Biochemist: Which surface does this minibinder cover on its target, the UPF0303 protein AciX9_2223 from Acidobacteriaceae?

Target: MGLQDDLDVIAKQEKALQFESFGADTAWEVGCSLREQAMRRAAVMTFEIQVAGRVLFHAVTHNPPAGQADWIRRKRNTVMRFGRASYAMGLQLELEKKTIEERHGLTLADYALHGGGFPIVLRGTGYVGSVVASGLTQREDHAMVVTALGEALGTAVVGLG

Starting binder: LKEELVAEVKSDTSDEQYDELVELLRDNGYEVKSVDEFARSRNGDGTYSYEADLIIVLEDDDDDDYYSATAKIEYDDDGKARIVIKINDEVDI

Modelled complex:
Amino acid sequence: MGLQDDLDVIAKQEKALQFESFGADTAWEVGCSLREQAMRRAAVMTFEIQVAGRVLFHAVTHNPPAGQADWIRRKRNTVMRFGRASYAMGLQLELEKKTIEERHGLTLADYALHGGGFPIVLRGTGYVGSVVASGLTQREDHAMVVTALGEALGTAVVGLG
Amino acid sequence: LKEELVAEVKSDTSDEQYDELVELLRDNGYEVKSVDEFARSRNGDGTYSYEADLIIVLEDDDDDDYYSATAKIEYDDDGKARIVIKINDEVDI
Repeated sequence: MGLQDDLDVIAKQEKALQFESFGADTAWEVGCSLREQAMRRAAVMTFEIQVAGRVLFHAVTHNPPAGQADWIRRKRNTVMRFGRASYAMGLQLELEKKTIEERHGLTLADYALHGGGFPIVLRGTGYVGSVVASGLTQREDHAMVVTALGEALGTAVVGLG
Repeated sequence: LKEELVAEVKSDTSDEQYDELVELLRDNGYEVKSVDEFARSRNGDGTYSYEADLIIVLEDDDDDDYYSATAKIEYDDDGKARIVIKINDEVDI
């Protein structure tokens, strides 16, 4: 497994997982997929989908630790700032052996470098929102989001493995 | 402190190191239900040290007994990484 290989896969996922539209019904479908995935694993997780500054979906499984809400916020901030999956940002910095402070002048207090945040992109418009999951490992959080988006689009998407 | 687990880590990427952490727990009868990395620091050689709070469950027939734990992935003076997991008291989830 190589960091660059994972970055390349995530870039393909970002290009493939784009929508013609993304409203409340799509957010419900994606969010329910996330919750169902977490429940099958008995995982303790939090999910958020936000479009154009509005929360269209929020759910938890079990009683998550209070810190998961902060993870959601920080992953969302990364997606919002960079228009990229939060996992991609973290992998890029790990590959470069730099901190987010050194590379971008930002702080981990407000920006998470962990997988689980993914951009909502409309073809012809660009970035409009985020889908965020938190509670497992970063690779698992990211994969759950990709799976849910792929299901909503009816698209087979290459996974990280 | 219910138990402490220690193992040498063989990989040098964060994802692979967390996979080994999960496997160490599984080898000792636990499944991971939550991972909350709360500290990350850059070492002088460009590697990272990690600390996380976990919620884990001890597998048995009838009960899901949940425990809190802390995990640390750290490097020694020779650049070798190790996992230290301290499993604490039961928690409600």

Structural biologist: A patch of loops bordered by helices. Binder strand 2 makes backbone hydrogen bonds to target V44 and G135, and the following loop lies against target W71 and H114. The binder's first helix begins near target Y87 and R139, and its tail reaches target H62. All the structures are computed rather than measured, as is every verdict on whether binding rises, falls or holds.

Biochemist: The starting binder is our first template. I propose that D15->N + V32->A + E37->S + I93->N would impair recognition. True?

Structural biologist: True, predicted recognition suffers greatly. No reliable complex emerges, so I can only infer from the old contacts. N15 lacks the charge for D15's salt bridge with target R139, S37 offers less surface to target W71 and H114, and N93 is polar where isoleucine rested on target H62. V32 only grazed target L136. The blame can't be divided.

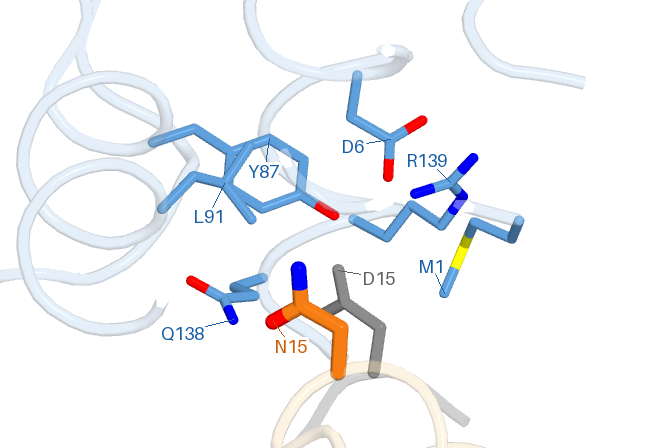
D15->N overlaid on the template's pose near target D6, Y87, Q138 and R139, with the old side chain gray, the new one orange and target residues blue. Here and below, any dashes link polar atoms that lie close in one sampled model; the discussion ignores those that don't recur across predictions.

Biochemist: Suppose K33->S + V35->L were present. Would this be a poorer binder?

Structural biologist: No, it is predicted to be about as good, and the template stays. Both strand 2 positions keep their backbone bonds to the target, which may explain the tolerance. S33 hydrogen-bonds to the backbone of target A42 instead of R41, and L35 lies against target L136 as valine did.

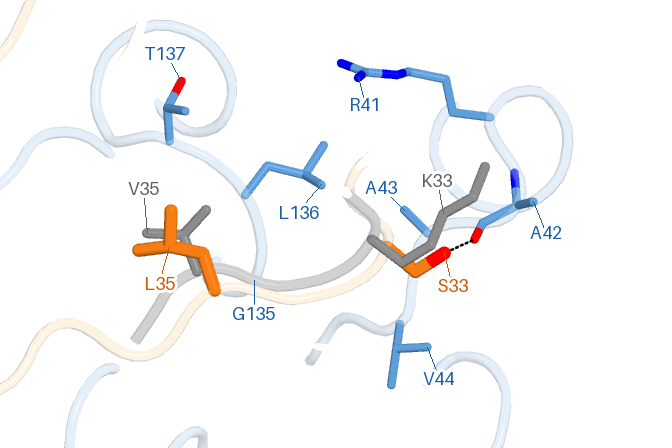
K33->S + V35->L beside target R41, A42, V44, G135 and L136.

Biochemist: Compared with the template, does V22->F + R40->K improve binding?

Structural biologist: No, predicted binding declines, with no dependable placement on the target. V22 in the first helix only brushed target T137, and loop residue R40 only brushed target H114. Such faint contacts don't explain the loss.

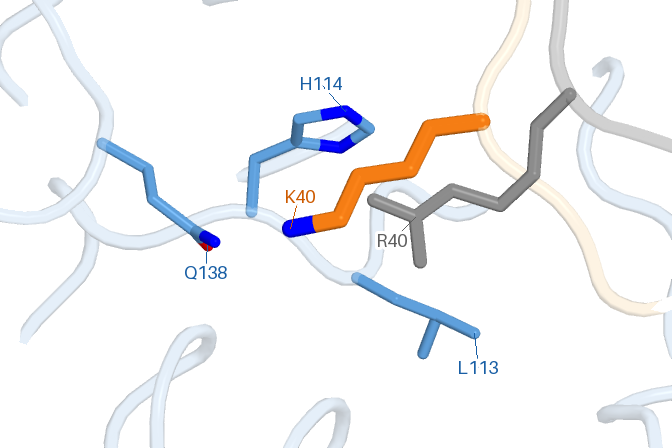
R40->K near target L113, H114 and Q138.

Biochemist: Following E16->D + S34->D, how does the binder compare?

Structural biologist: It is predicted to bind far worse, and its position becomes uncertain. E16 in the first helix hardly met target M1, while S34 on strand 2 sat loosely among target V44, P65, Q68 and G135. Aspartate may be costly in that uncharged spot, with little to compensate for shedding its water.

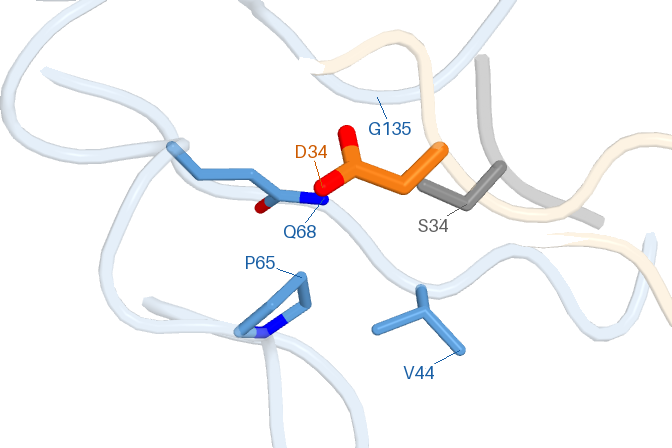
S34->D among target V44, P65, Q68 and G135.

Biochemist: Suppose someone swapped in D15->F + E16->P + E37->I. An upgrade?

Structural biologist: No, a large predicted downgrade, without a trustworthy complex. Phenylalanine cannot reproduce D15's hydrogen bonds to target Y87 and Q138 or its salt bridge with R139. Isoleucine cannot make E37's hydrogen bond to target H114, and proline might disturb the first helix. Any of these could contribute.

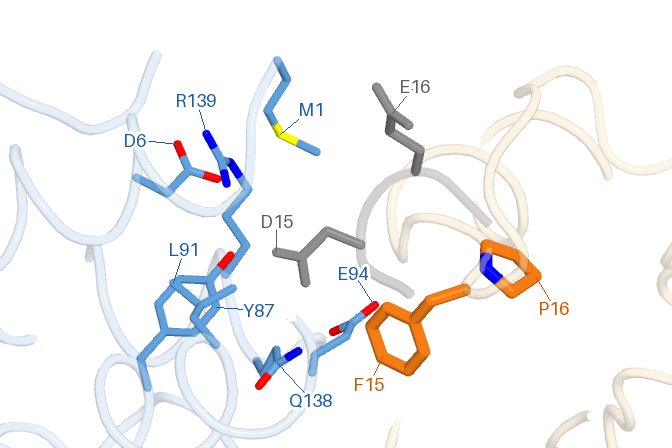
D15->F + E16->P overlaid on the template's pose near target M1, Y87, Q138 and R139.

Biochemist: Does R40->K + D53->T + N88->K bind less well than the template?

Structural biologist: Yes, less well by prediction, and its placement is unresolved. D53 on strand 4 and N88 on strand 6 had no lasting target contact, so the contacts explain little. R40->K has now appeared in two losing variants, though never alone.

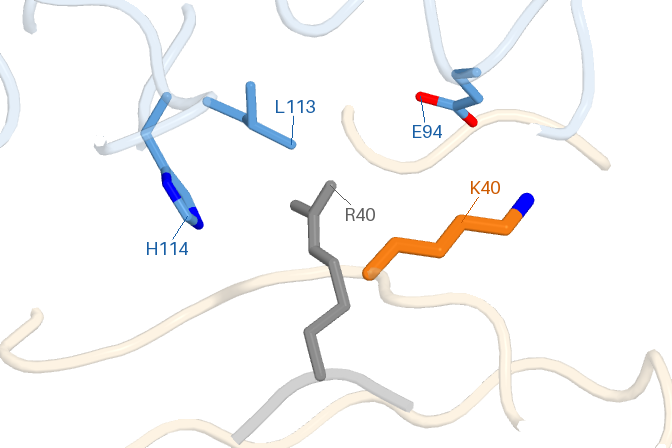
R40->K overlaid on the template's pose near target E94, L113 and H114.

Biochemist: I claim E37->Y + I55->L would impair recognition. True?

Structural biologist: True, predicted recognition is impaired, and no clear binding arrangement appears. Tyrosine removes the acid beside target W71 and H114 and adds a bulky ring. Leucine stays hydrophobic but reshapes the strand 4 side chain that met target P65. Either might spoil the fit.

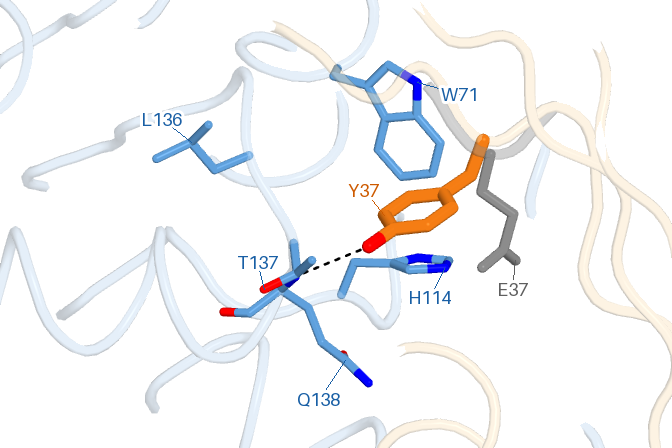
E37->Y near target W71, H114 and L136.

Biochemist: With S34->N + V35->F + E37->D present, would it be a poorer binder?

Structural biologist: No, a better one by prediction, and this becomes the template. Where serine was loose, N34 hydrogen-bonds to the backbone of target V44 and G135 and nestles against V44 and P65. F35 keeps its backbone bond and extends from target L136 to T137. D37 stays against target W71 and H114, trading the H114 hydrogen bond for a salt bridge with target K75, although it approaches the like-charged target D141. Binder Y18 also settles against target Q138. The mutations share the credit.

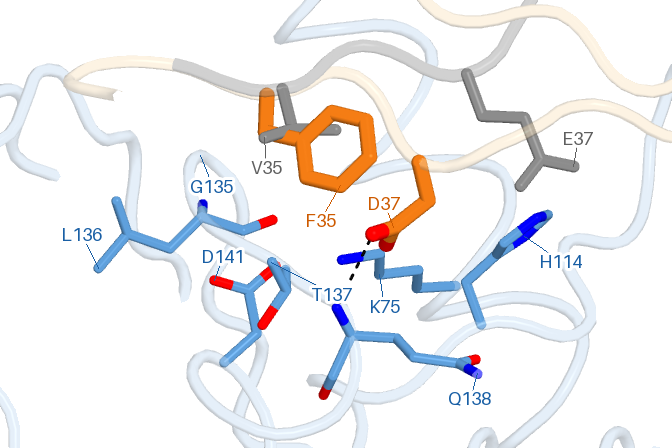
E37->D + V35->F near target K75, H114, L136, T137 and D141.

Biochemist: Against this template, does K33->I + N34->D + R42->K + Y48->I improve binding?

Structural biologist: No, predicted binding falls sharply, leaving no credible complex. Aspartate lacks N34's amide, so it cannot donate the same hydrogen bonds to the target backbone, a plausible cost. Isoleucine cannot make K33's side-chain bond to the backbone of target R41. Binder R42 and Y48 had no persistent target contacts here.

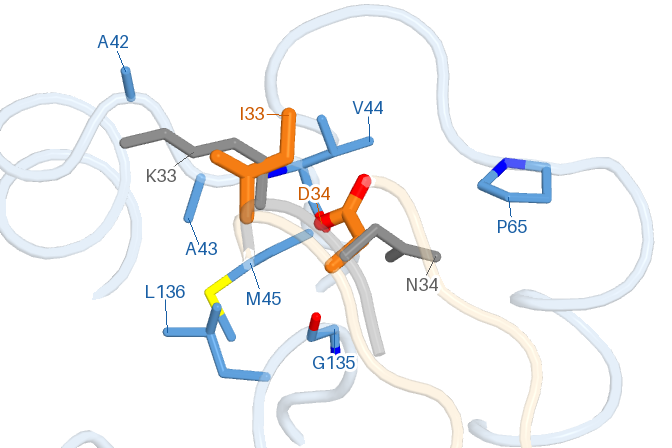
N34->D + K33->I overlaid on the template's pose near target A42, V44, P65 and G135.

Biochemist: After K33->Q + D37->E + A39->M + I93->L, how does it compare?

Structural biologist: Far worse in the prediction, with no settled placement. Glutamate keeps the charge at 37, but its extra length may misalign the salt bridge with target K75. The other mutations alter the contact with target R41, a loop position that made no steady contact, and the tail's fit against target V44 and H62, so the cause is unclear.

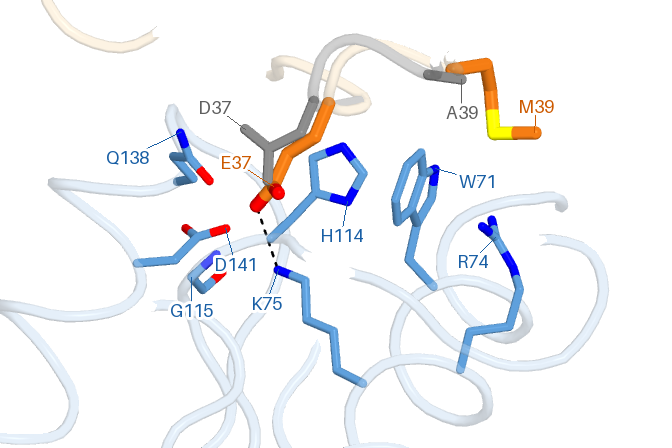
D37->E + A39->M near target W71, R74, K75 and H114.

Biochemist: Would swapping in S14->R + N34->S + D37->E be an upgrade?

Structural biologist: No, a steep predicted downgrade, and the complex is again uncertain. Positions 34 and 37 revert to their starting residues, presumably giving up their newer bonds. Arginine also brings bulk to the start of the first helix, where little S14 hydrogen-bonded to target E94 and Q138.

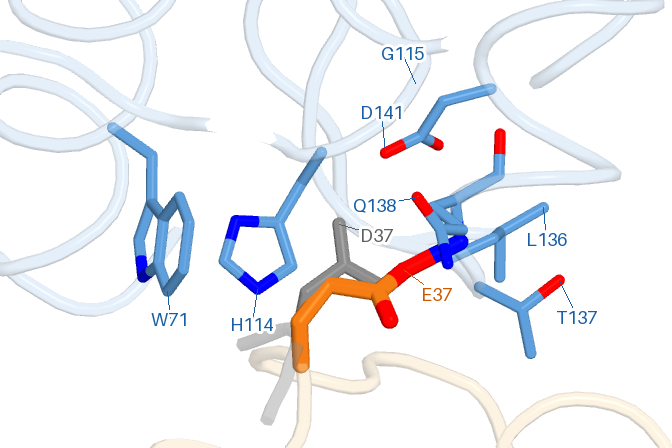
D37->E near target W71, H114 and D141.

Biochemist: Does Y18->H + K33->M + D37->A bind less well?

Structural biologist: Yes, it is expected to bind less well. H18 only skims target Q138, which tyrosine leaned on. M33 keeps the backbone pairing with target V44 and touches A42, but loses the bond to target R41. A37 gives up the salt bridge with target K75 and scarcely reaches W71. The thinner interface probably accounts for the decline.

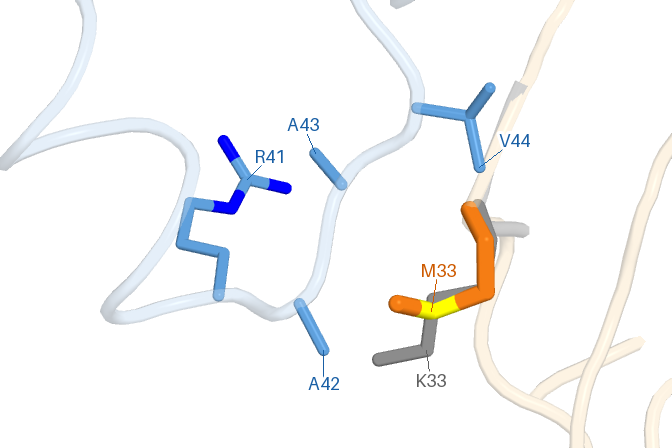
K33->M beside target R41, A42, A43 and V44.

Biochemist: My next claim is that F38->L + I93->V would impair recognition. True?

Structural biologist: Not true; predicted recognition holds steady, and the template is unchanged. Loop residue F38 only grazed target H114, so leucine has little contact to lose. At the tail, valine is branched like isoleucine and still rests on target V44 and H62.

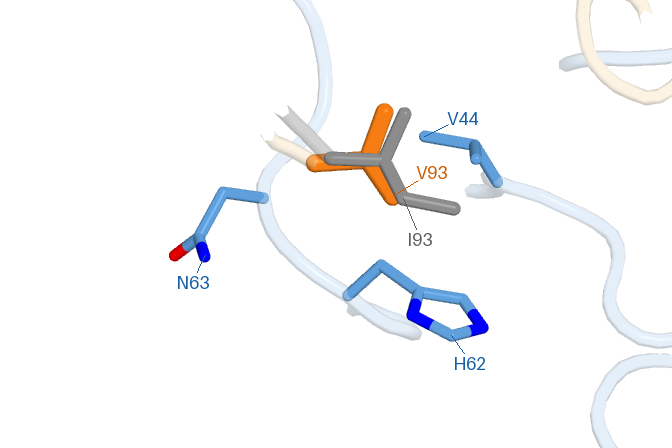
I93->V beside target V44, H62 and N63.

Biochemist: Suppose Y18->L + F38->L + I93->Y were present. A poorer binder?

Structural biologist: Yes, predicted to be poorer. L18 loses touch with target Q138. Y93 leaves its seat on target V44 and H62, making only a backbone hydrogen bond to target N63. Binder D15 also loses its salt bridge with target R139. Since F38->L was tolerated last round, positions 18 and 93 are the likelier causes.

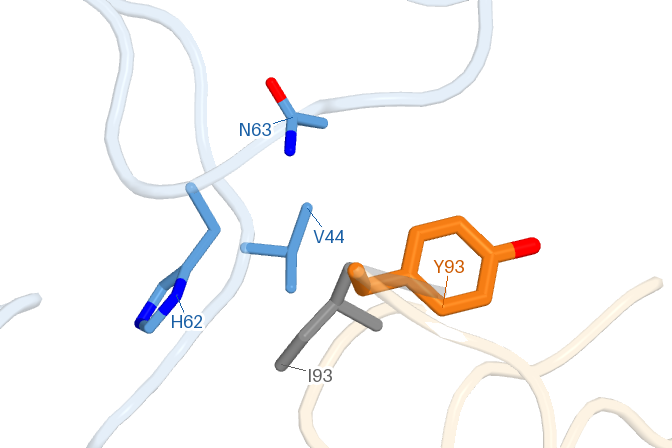
I93->Y beside target V44, H62 and N63.

Biochemist: Relative to the template, does Y18->E + I87->V + N88->L + I93->V improve binding?

Structural biologist: Yes, predicted binding improves, giving a new template. E18 lies against target T137 and hydrogen-bonds to the backbone of Q138, where tyrosine merely made contact. V93 keeps the tail's fit, though binder N34 loses its bond to target G135. Positions 87 and 88 on strand 6 stay clear of the target. E18 is a plausible source of the gain, but effects on the binder's own fold can't be excluded.

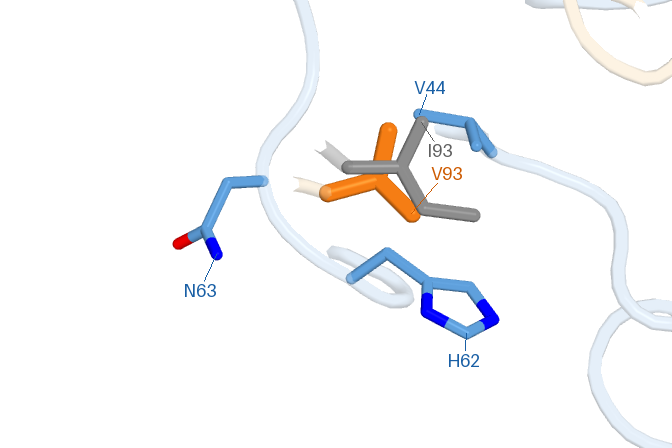
I93->V against target V44 and H62, with N63 nearby.

Biochemist: Following F35->M + A39->E, how does the binder compare?

Structural biologist: It is predicted to bind better, so both mutations are kept. Flexible M35 retains the backbone bond to target G135 and covers L136 and T137. Where alanine made no steady contact, E39 lies along target W71 and L108 and forms a salt bridge with R74. Binder D37 pairs with target K75 too, while S14 loses its side-chain hydrogen bonds. Matching the target's positive charges likely helps, though neither mutation appears alone.

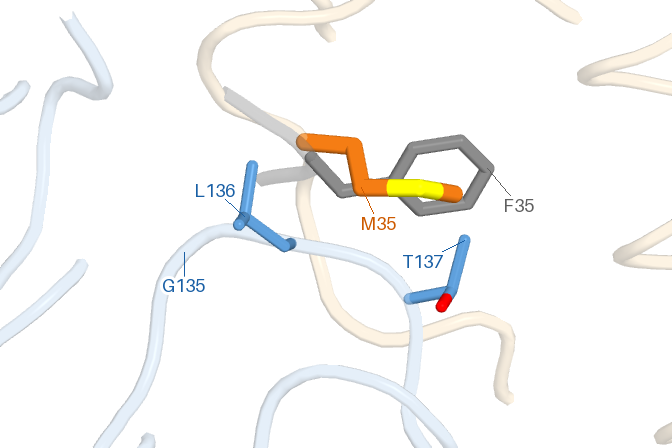
F35->M beside target G135, L136 and T137.

Biochemist: Which design is best overall?

Structural biologist: That last one, predicted to bind far better than the start, with a confidently modelled interface. It carries Y18->E + S34->N + V35->M + E37->D + A39->E + I87->V + N88->L + I93->V.

Final binder: LKEELVAEVKSDTSDEQEDELVELLRDNGYEVKNMDDFERSRNGDGTYSYEADLIIVLEDDDDDDYYSATAKIEYDDDGKARIVIKVLDEVDV

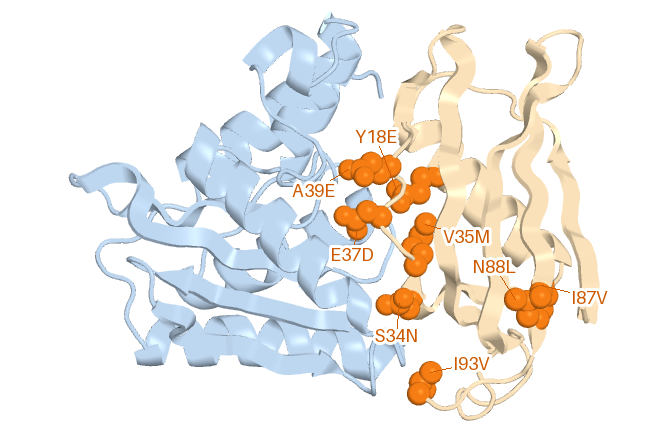
The whole final complex, with the target pale blue, the binder pale orange and side chains that differ from the start as orange spheres.

Biochemist: So what does this target want from a binder?

Structural biologist: The predictions favor a strand whose positions 33 and 35 pair with the backbone of target V44 and G135. Between them, they favor a neutral hydrogen-bond donor, asparagine, at 34, and at 35 a sizeable hydrophobic side chain over target L136 and T137. The following loop does best with acids, D37 facing target K75 and E39 facing target R74, both against W71. In the first helix, D15 suits target Y87 and R139, and E18 reaches target Q138. The tail favors valine or isoleucine against target V44 and H62.

They argue against aspartate at 34, removing the acid at 15 or 37, lengthening D37, tyrosine or asparagine at 93, and lysine in place of R40, which ends up salt-bridged to target E94. Because the mutations always came in groups, each of these preferences is an inference.